# Designing a minibinder for an SMI1/KNR4 family protein

The target is an SMI1/KNR4 family protein from Flavobacteriales.

Target sequence: MDNFILTEKKITNTELETFEQEIGLTLPESYKKHILKYNGGTPEEKDCFDEKVIAHFYPIKYGKYPLEKSYKTLKDSLPQDFLNFAYDEGGNPFCLNLKSGKDYGKVYFCALDEGDVEAELLADSFKEFMDGLEEDPDF

Starting binder sequence: RILSKKEYVAKIAEIKTFEEFKKFMKENPEAQKYFFGPQLSVEDYSDASIERLFNVIKSRIKRKQER

All structures and outcomes described here are a model's predictions and have not been checked by experiment.

## The central loop and its flanking helices

Step 1. What does Y45V/I61L do? The binder's loop residue Tyr45 rests against target Leu6, while Ile61 in helix 4 grazes target Phe139.

Result: The variant scores far below the start, which remains the working design until something scores above it. Val45 has no steady partner, and Leu61 still only grazes Phe139. Valine is probably too short to reach Leu6.

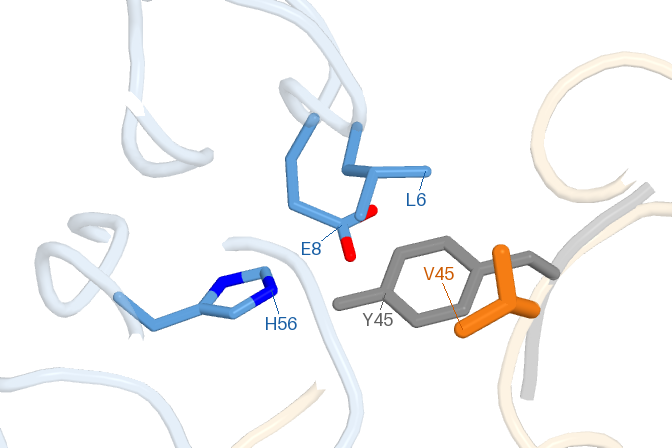
Y45V near target Leu6, Glu8 and His56, with the old side chain gray, the new one orange and target residues blue. Only one of the repeated predictions is pictured each time, with dashes for its possible hydrogen bonds; the text follows the consensus of the predictions, so the two can differ.

Step 2. How does F35L/R60S fare? Binder Phe35 in helix 3 and Arg60 in helix 4 both touch target Phe139, and Arg60 forms a salt bridge with target Asp47.

Result: The pair is predicted to be very damaging. Leu35 leaves Phe139, while Ser60 keeps that contact but loses the bridge. Either loss could be responsible.

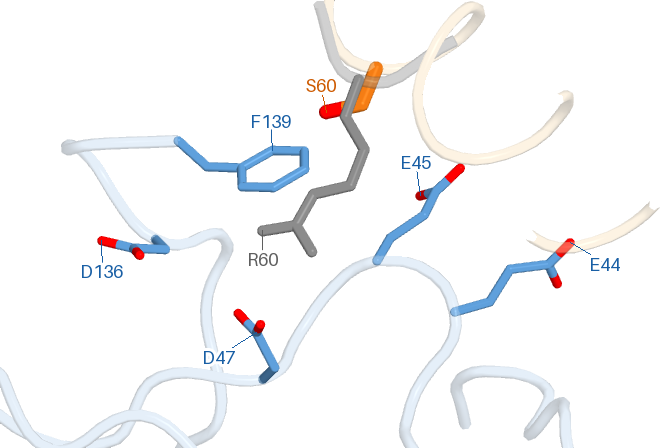
R60S beside target Glu45, Asp47 and Phe139.

Step 3. What happens with D44P/Y45I in the loop? Binder Asp44 forms a salt bridge with target Lys64, and Tyr45 meets target Leu6.

Result: This scores far below the working design. The model cannot place the binder reliably, so no new contacts can be read. Proline removes a charge and constrains the backbone, and isoleucine removes a ring, any of which might matter.

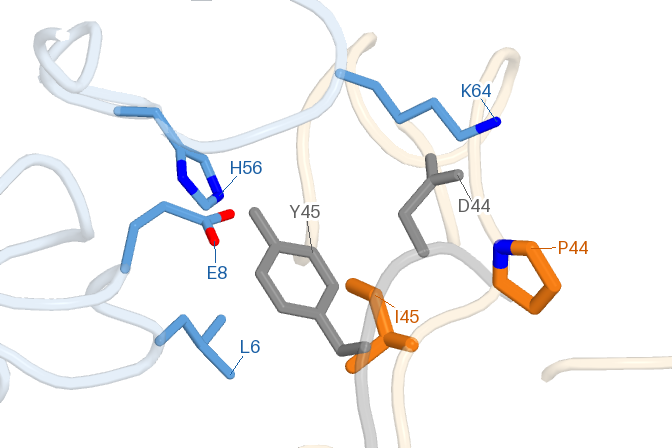
D44P/Y45I with target Leu6, His56 and Lys64.

Step 4. What comes of S49K/R63Q in helix 4? Binder Ser49 brushes target Leu6, and Arg63 pairs with target Glu45 and Glu135.

Result: The changes are predicted to be tolerated, without being kept. Lys49 lies against Leu6 and hydrogen-bonds to the backbone of target Thr7. Gln63 trades its salt bridges for a hydrogen bond to Glu45, and binder Phe36 loses its contacts with target Leu6 and Tyr87. Gains and losses may cancel.

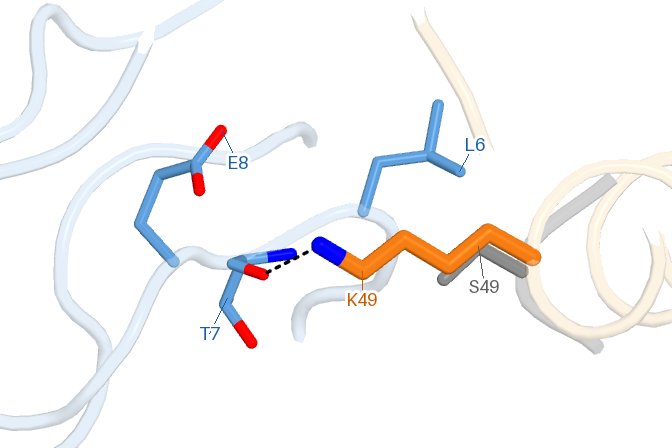
S49K near target Leu6, Thr7 and Glu8.

Step 5. How does V9A/R60V compare? Binder Val9 in helix 1 and Arg60 both contact target Phe139, with Arg60 also bridging to target Asp47.

Result: It scores below the working design. Both new residues still touch Phe139, but valine cannot pair with Asp47. That is a plausible cost, even though binder Lys5 takes up a bridge to the same acid.

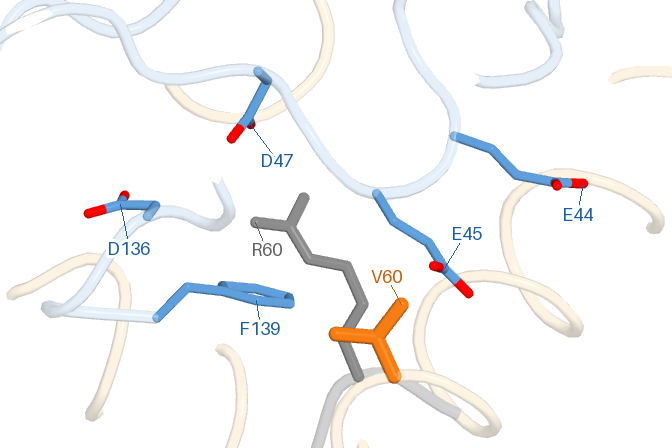
R60V with target Glu45, Asp47 and Phe139.

## The target's tyrosine patch and acidic loops

Step 6. What is the effect of Q39Y/I61L? Binder Gln39 in the loop lies against target Tyr58, Tyr65 and Tyr87 and hydrogen-bonds to Tyr58. Binder Ile61 skims target Phe139.

Result: The variant scores level with the working design. Tyr39 exchanges Tyr58 for target Gly91, Leu61 settles against Phe139, and binder Leu40 loses target His56. Since I61L is tolerated here, Y45V is the likelier cause of the drop in step 1.

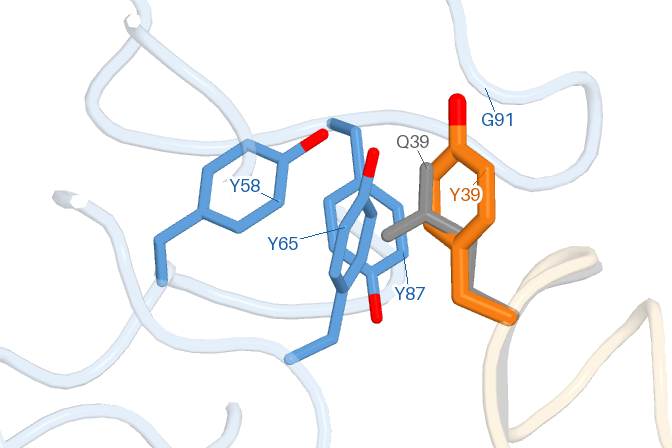
Q39Y among target Tyr58, Tyr65, Tyr87 and Gly91.

Step 7. What about K33Y/D44E? Binder Lys33 in helix 3 only just reaches target Glu89, and Asp44 pairs with target Lys64.

Result: The combination is predicted to be damaging. Tyr33 hydrogen-bonds to the backbone of target Glu89 and Gly90, and Glu44 keeps the bridge. However, binder Pro38 loses Gly90, binder Leu40 loses target Lys64, and the backbone bond of binder Phe36 moves from target Tyr87 to His56. The shifted loop may cost more than the new bonds supply.

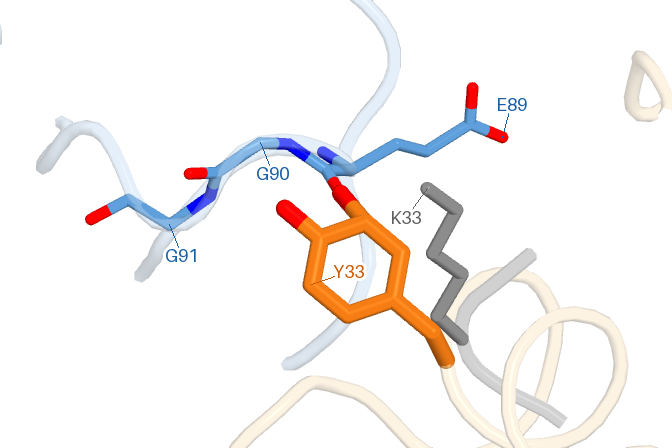
K33Y beside target Glu89, Gly90 and Gly91.

Step 8. Where does K5E/V56Y lead? Binder Lys5 in helix 1 bridges to target Glu89 and Asp136 and touches Phe139. Binder Val56 in helix 4 sits against target Ile5 and Glu44.

Result: It scores far below the working design. Glu5 loses the bridges and puts a negative charge near Asp136, which probably repels it. Tyr56 keeps the same partners, though its bulk may contribute, and binder Arg63 loses target Glu135.

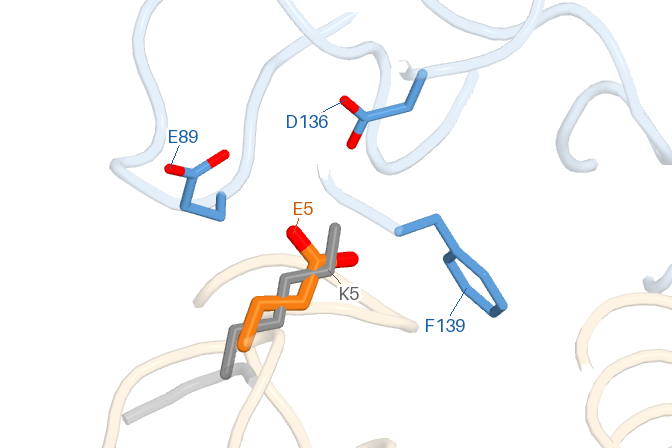
K5E near target Glu89, Asp136 and Phe139.

Step 9. What does Q39R/L53M do? Binder Gln39 contacts target Tyr58, Tyr65 and Tyr87, and Leu53 in helix 4 touches target Ile5.

Result: The pair is predicted to be tolerated. Arg39 preserves glutamine's contacts and adds a hydrogen bond to the backbone of target Gly91, while Met53 also reaches target Leu6. The extra contacts bring no evident benefit.

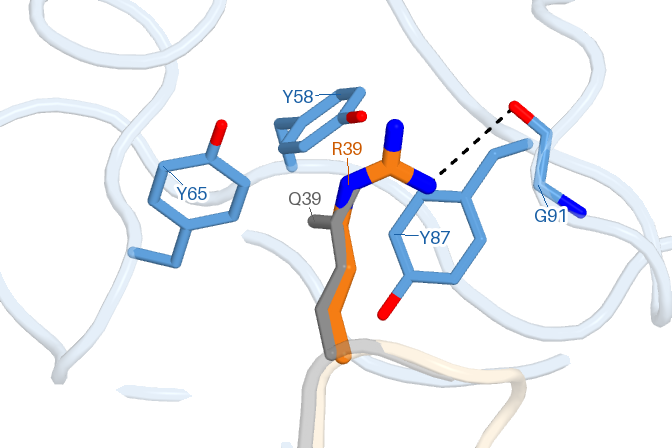
Q39R among target Tyr58, Tyr65, Tyr87 and Gly91.

Step 10. How does K5E/R60A fare? Binder Lys5 pairs with target Glu89 and Asp136, Arg60 pairs with target Asp47, and both touch target Phe139.

Result: This scores below the working design. Glu5 faces the like charges of Glu89 and Asp136, and Ala60 retains only Phe139. Poorer charge matching is the likely reason, though the contacts do not explain why the drop is smaller than in steps 2 and 8.

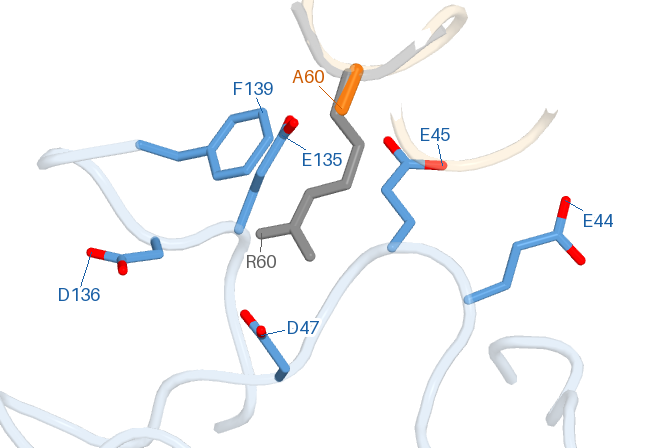
R60A with target Asp47, Asp136 and Phe139.

Step 11. What follows from D44R/R60K? Binder Asp44 and Arg60 form salt bridges with target Lys64 and Asp47, respectively.

Result: Together they are predicted to be damaging. Lys60 keeps its bridge, whereas Arg44 touches target Lys64 without the opposite charge, and binder Leu40 loses that lysine. Suspicion therefore falls mainly on the charge reversal.

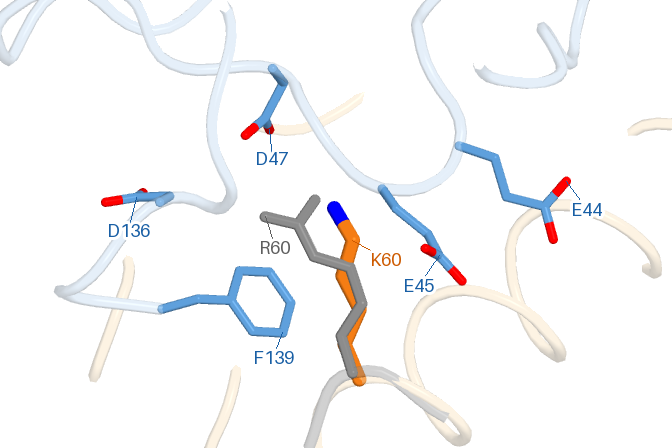
R60K beside target Glu45, Asp47 and Phe139.

Step 12. What happens with Y34F/Q39F? Binder Tyr34 in helix 3 grazes target Glu89, and Gln39 lies on the target's tyrosine patch, hydrogen-bonded to Tyr58.

Result: The variant scores above the working design and replaces it. Phe34 rests against Glu89, and Phe39 gives up Tyr58 to cover target Tyr65, Tyr87 and Gly91. A nonpolar ring plausibly suits this aromatic surface. Yet Tyr39 made the same contacts without a gain, so either change could deserve the credit.

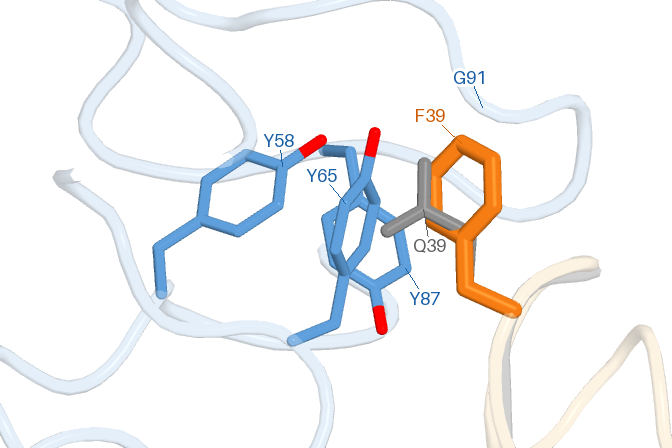
Q39F among target Tyr58, Tyr65, Tyr87 and Gly91.

Step 13. How does F34M/R63K compare? Binder Phe34 leans on target Glu89, and Arg63 bridges to target Glu45 and Glu135.

Result: It scores about the same as the new working design. Met34 hardly reaches Glu89, Lys63 pairs only with Glu45, and binder Lys5 loses its bridge to Glu89. These particular contacts appear dispensable.

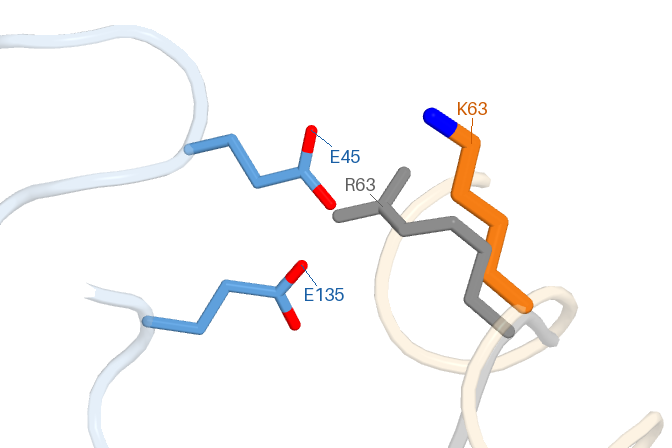
R63K near target Glu45 and Glu135.

Step 14. What does P38Q/L40D do in the loop? Binder Pro38 sits against target Tyr87, Gly90 and Gly91, and Leu40 against target His56 and Lys64.

Result: The changes are predicted to be tolerated. Gln38 touches target Tyr65 and Tyr87 and makes a backbone hydrogen bond to the latter, while Asp40 approaches the like charge of target Glu8. New backbone bonds from binder Phe35 and Phe36 to His56 may offset the repulsion and lost contacts.

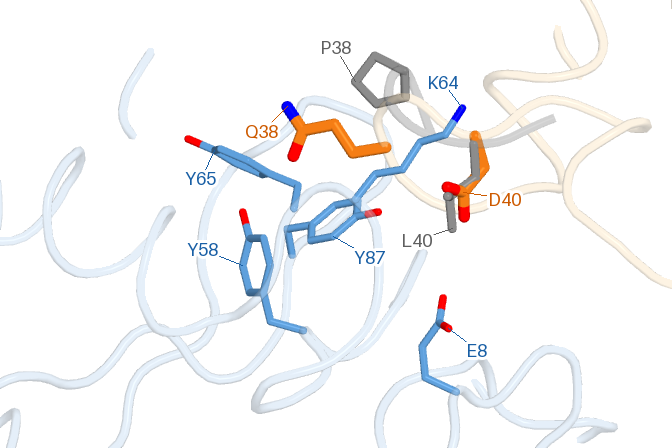
P38Q/L40D, with the old binder overlaid on the new pose, near target Glu8, Lys64, Tyr65 and Tyr87.

## The target's terminal segments

Step 15. What comes of F39V/K64Y? Binder Phe39 covers target Tyr65, Tyr87 and Gly91. The binder's own Lys64, in helix 4, touches target Phe139 and hydrogen-bonds to its backbone.

Result: This pair is predicted to be very damaging. Val39 retains only Tyr65. Tyr64 spreads over target Asp136, Pro137 and Phe139, while binder Ile57 loses Phe139. Less coverage of the tyrosine patch, crowding at the target's tail, or both could be responsible.

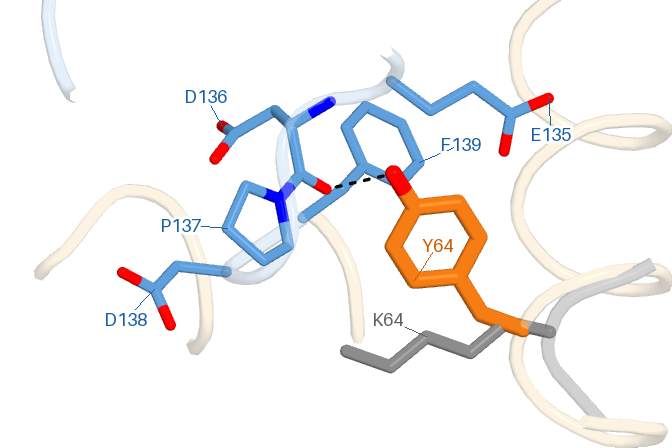
K64Y beside target Asp136, Pro137 and Phe139.

Step 16. What is the effect of Y45F/K64A? In the working design, binder Tyr45 touches target Leu6 and hydrogen-bonds to His56, while binder Lys64 bonds to the backbone of target Phe139.

Result: The changes are predicted to be advantageous, and both join the working design. Phe45 lies against Leu6 and His56. Ala64 scarcely meets Phe139, but binder Ile61 now rests on it, and binder Arg67 pairs with target Glu135. The ring at 45 seems to matter more than its hydroxyl, and alanine may let the helix end settle, although neither change is tested alone.

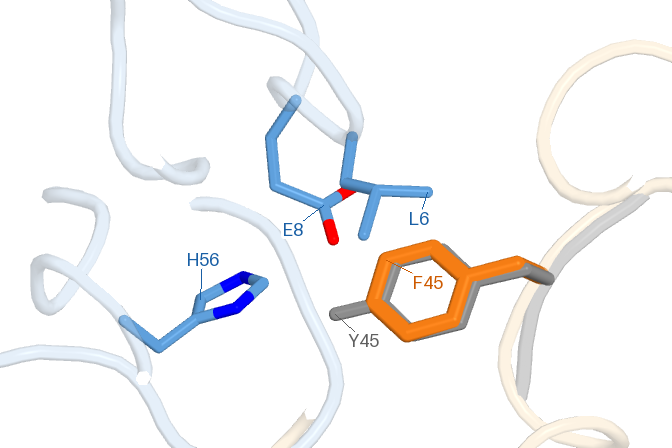
Y45F near target Leu6, Glu8 and His56.

Step 17. How does V9L/R52Q fare? Binder Val9 contacts target Phe139, and Arg52 in helix 4 contacts target Ile5.

Result: The variant scores on a par with the working design. Both new residues keep their partners, but binder Lys5, Phe35 and Ile57 lose Phe139. The larger leucine may partly stand in for them.

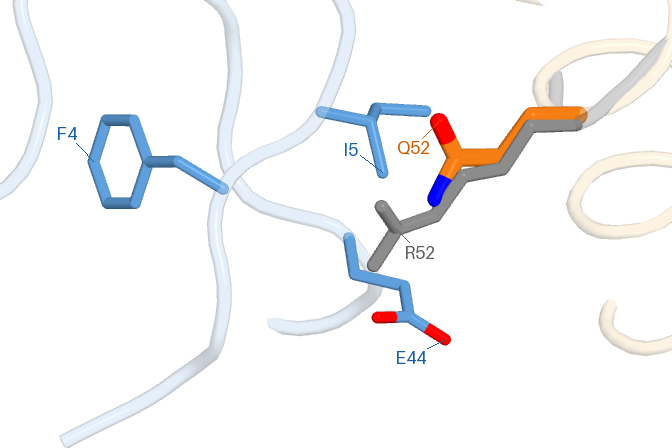
R52Q with target Phe4, Ile5 and Glu44.

## Outside the contact surface

Step 18. What about S41T/N55K? Neither binder Ser41 in the loop nor Asn55 in helix 4 has a lasting contact with the target.

Result: The pair is predicted to be tolerated. Thr41 and Lys55 find no partner either, which probably explains the lack of effect.

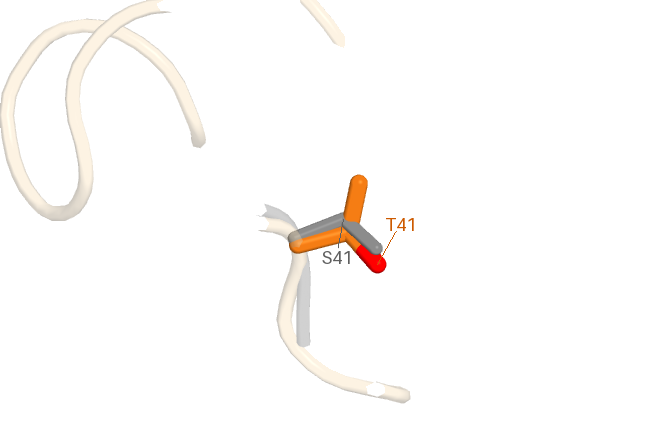
S41T, with no target residue near enough to draw.

Step 19. What does E19A/N28H do? Binder Glu19 in helix 2 and Asn28 in the following loop both lack a steady target partner.

Result: It scores level with the working design. Ala19 and His28 stay out of contact, and binder Lys5 regains a bridge to target Glu89, lost in step 16, without apparent benefit.

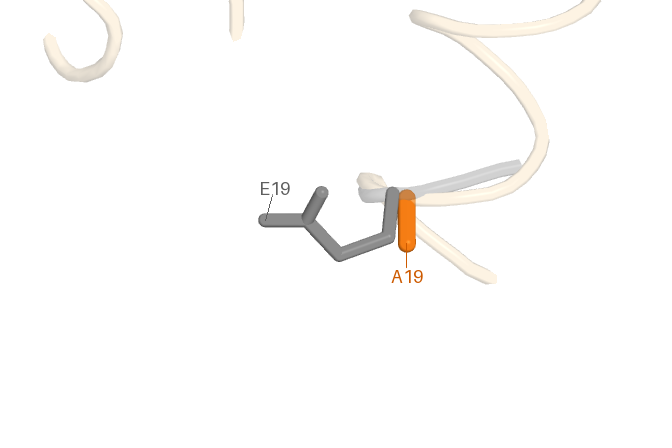
E19A, with no target residue close enough to show.

## What this target wants from a binder

The best design carries Y34F/Q39F/Y45F/K64A, from steps 12 and 16. It scores far above the start, and its interface is modelled with confidence.

Final binder sequence: RILSKKEYVAKIAEIKTFEEFKKFMKENPEAQKFFFGPFLSVEDFSDASIERLFNVIKSRIKRAQER

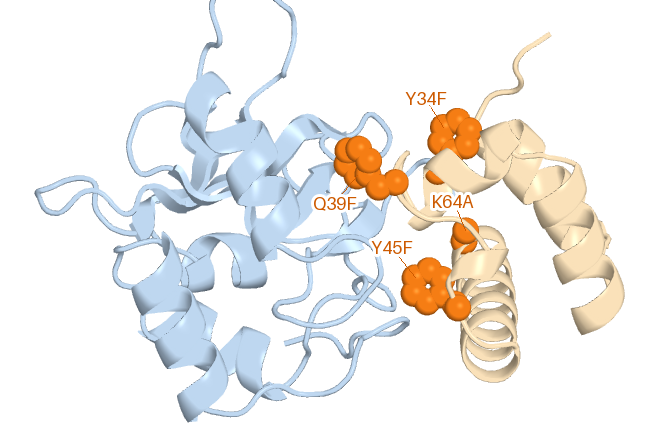
The final complex, with the target pale blue, the binder pale orange and the side chains that differ from the start as orange spheres.

The predictions favor nonpolar rings in the binder's central loop: Phe39 against target Tyr65, Tyr87 and Gly91, and Phe45 against target Leu6 and His56. These arrive together with binder Phe34 and the small Ala64, so individual credit remains an inference. Hydrophobic side chains also meet both ends of the target, with binder Phe36, Leu53 and Val56 covering target Ile5 and Leu6, and binder Val9, Phe35, Ile57 and Ile61 surrounding target Phe139.

Around this packing, the predictions favor complementary charges: positive at binder positions 5 and 60, facing target Asp136 and Asp47, and aspartate at 44, facing target Lys64. Binder positions 38, 40, 52 and 63 appear more forgiving.

The changes to avoid are those found in lower-scoring variants: an acid at binder position 5, a short uncharged residue at 60, replacements for Asp44, and small branched residues in place of the rings at 39 and 45. Leucine at 35 and tyrosine at 33, 56 or 64 are also suspect. Extra contacts alone do not ensure better predicted binding.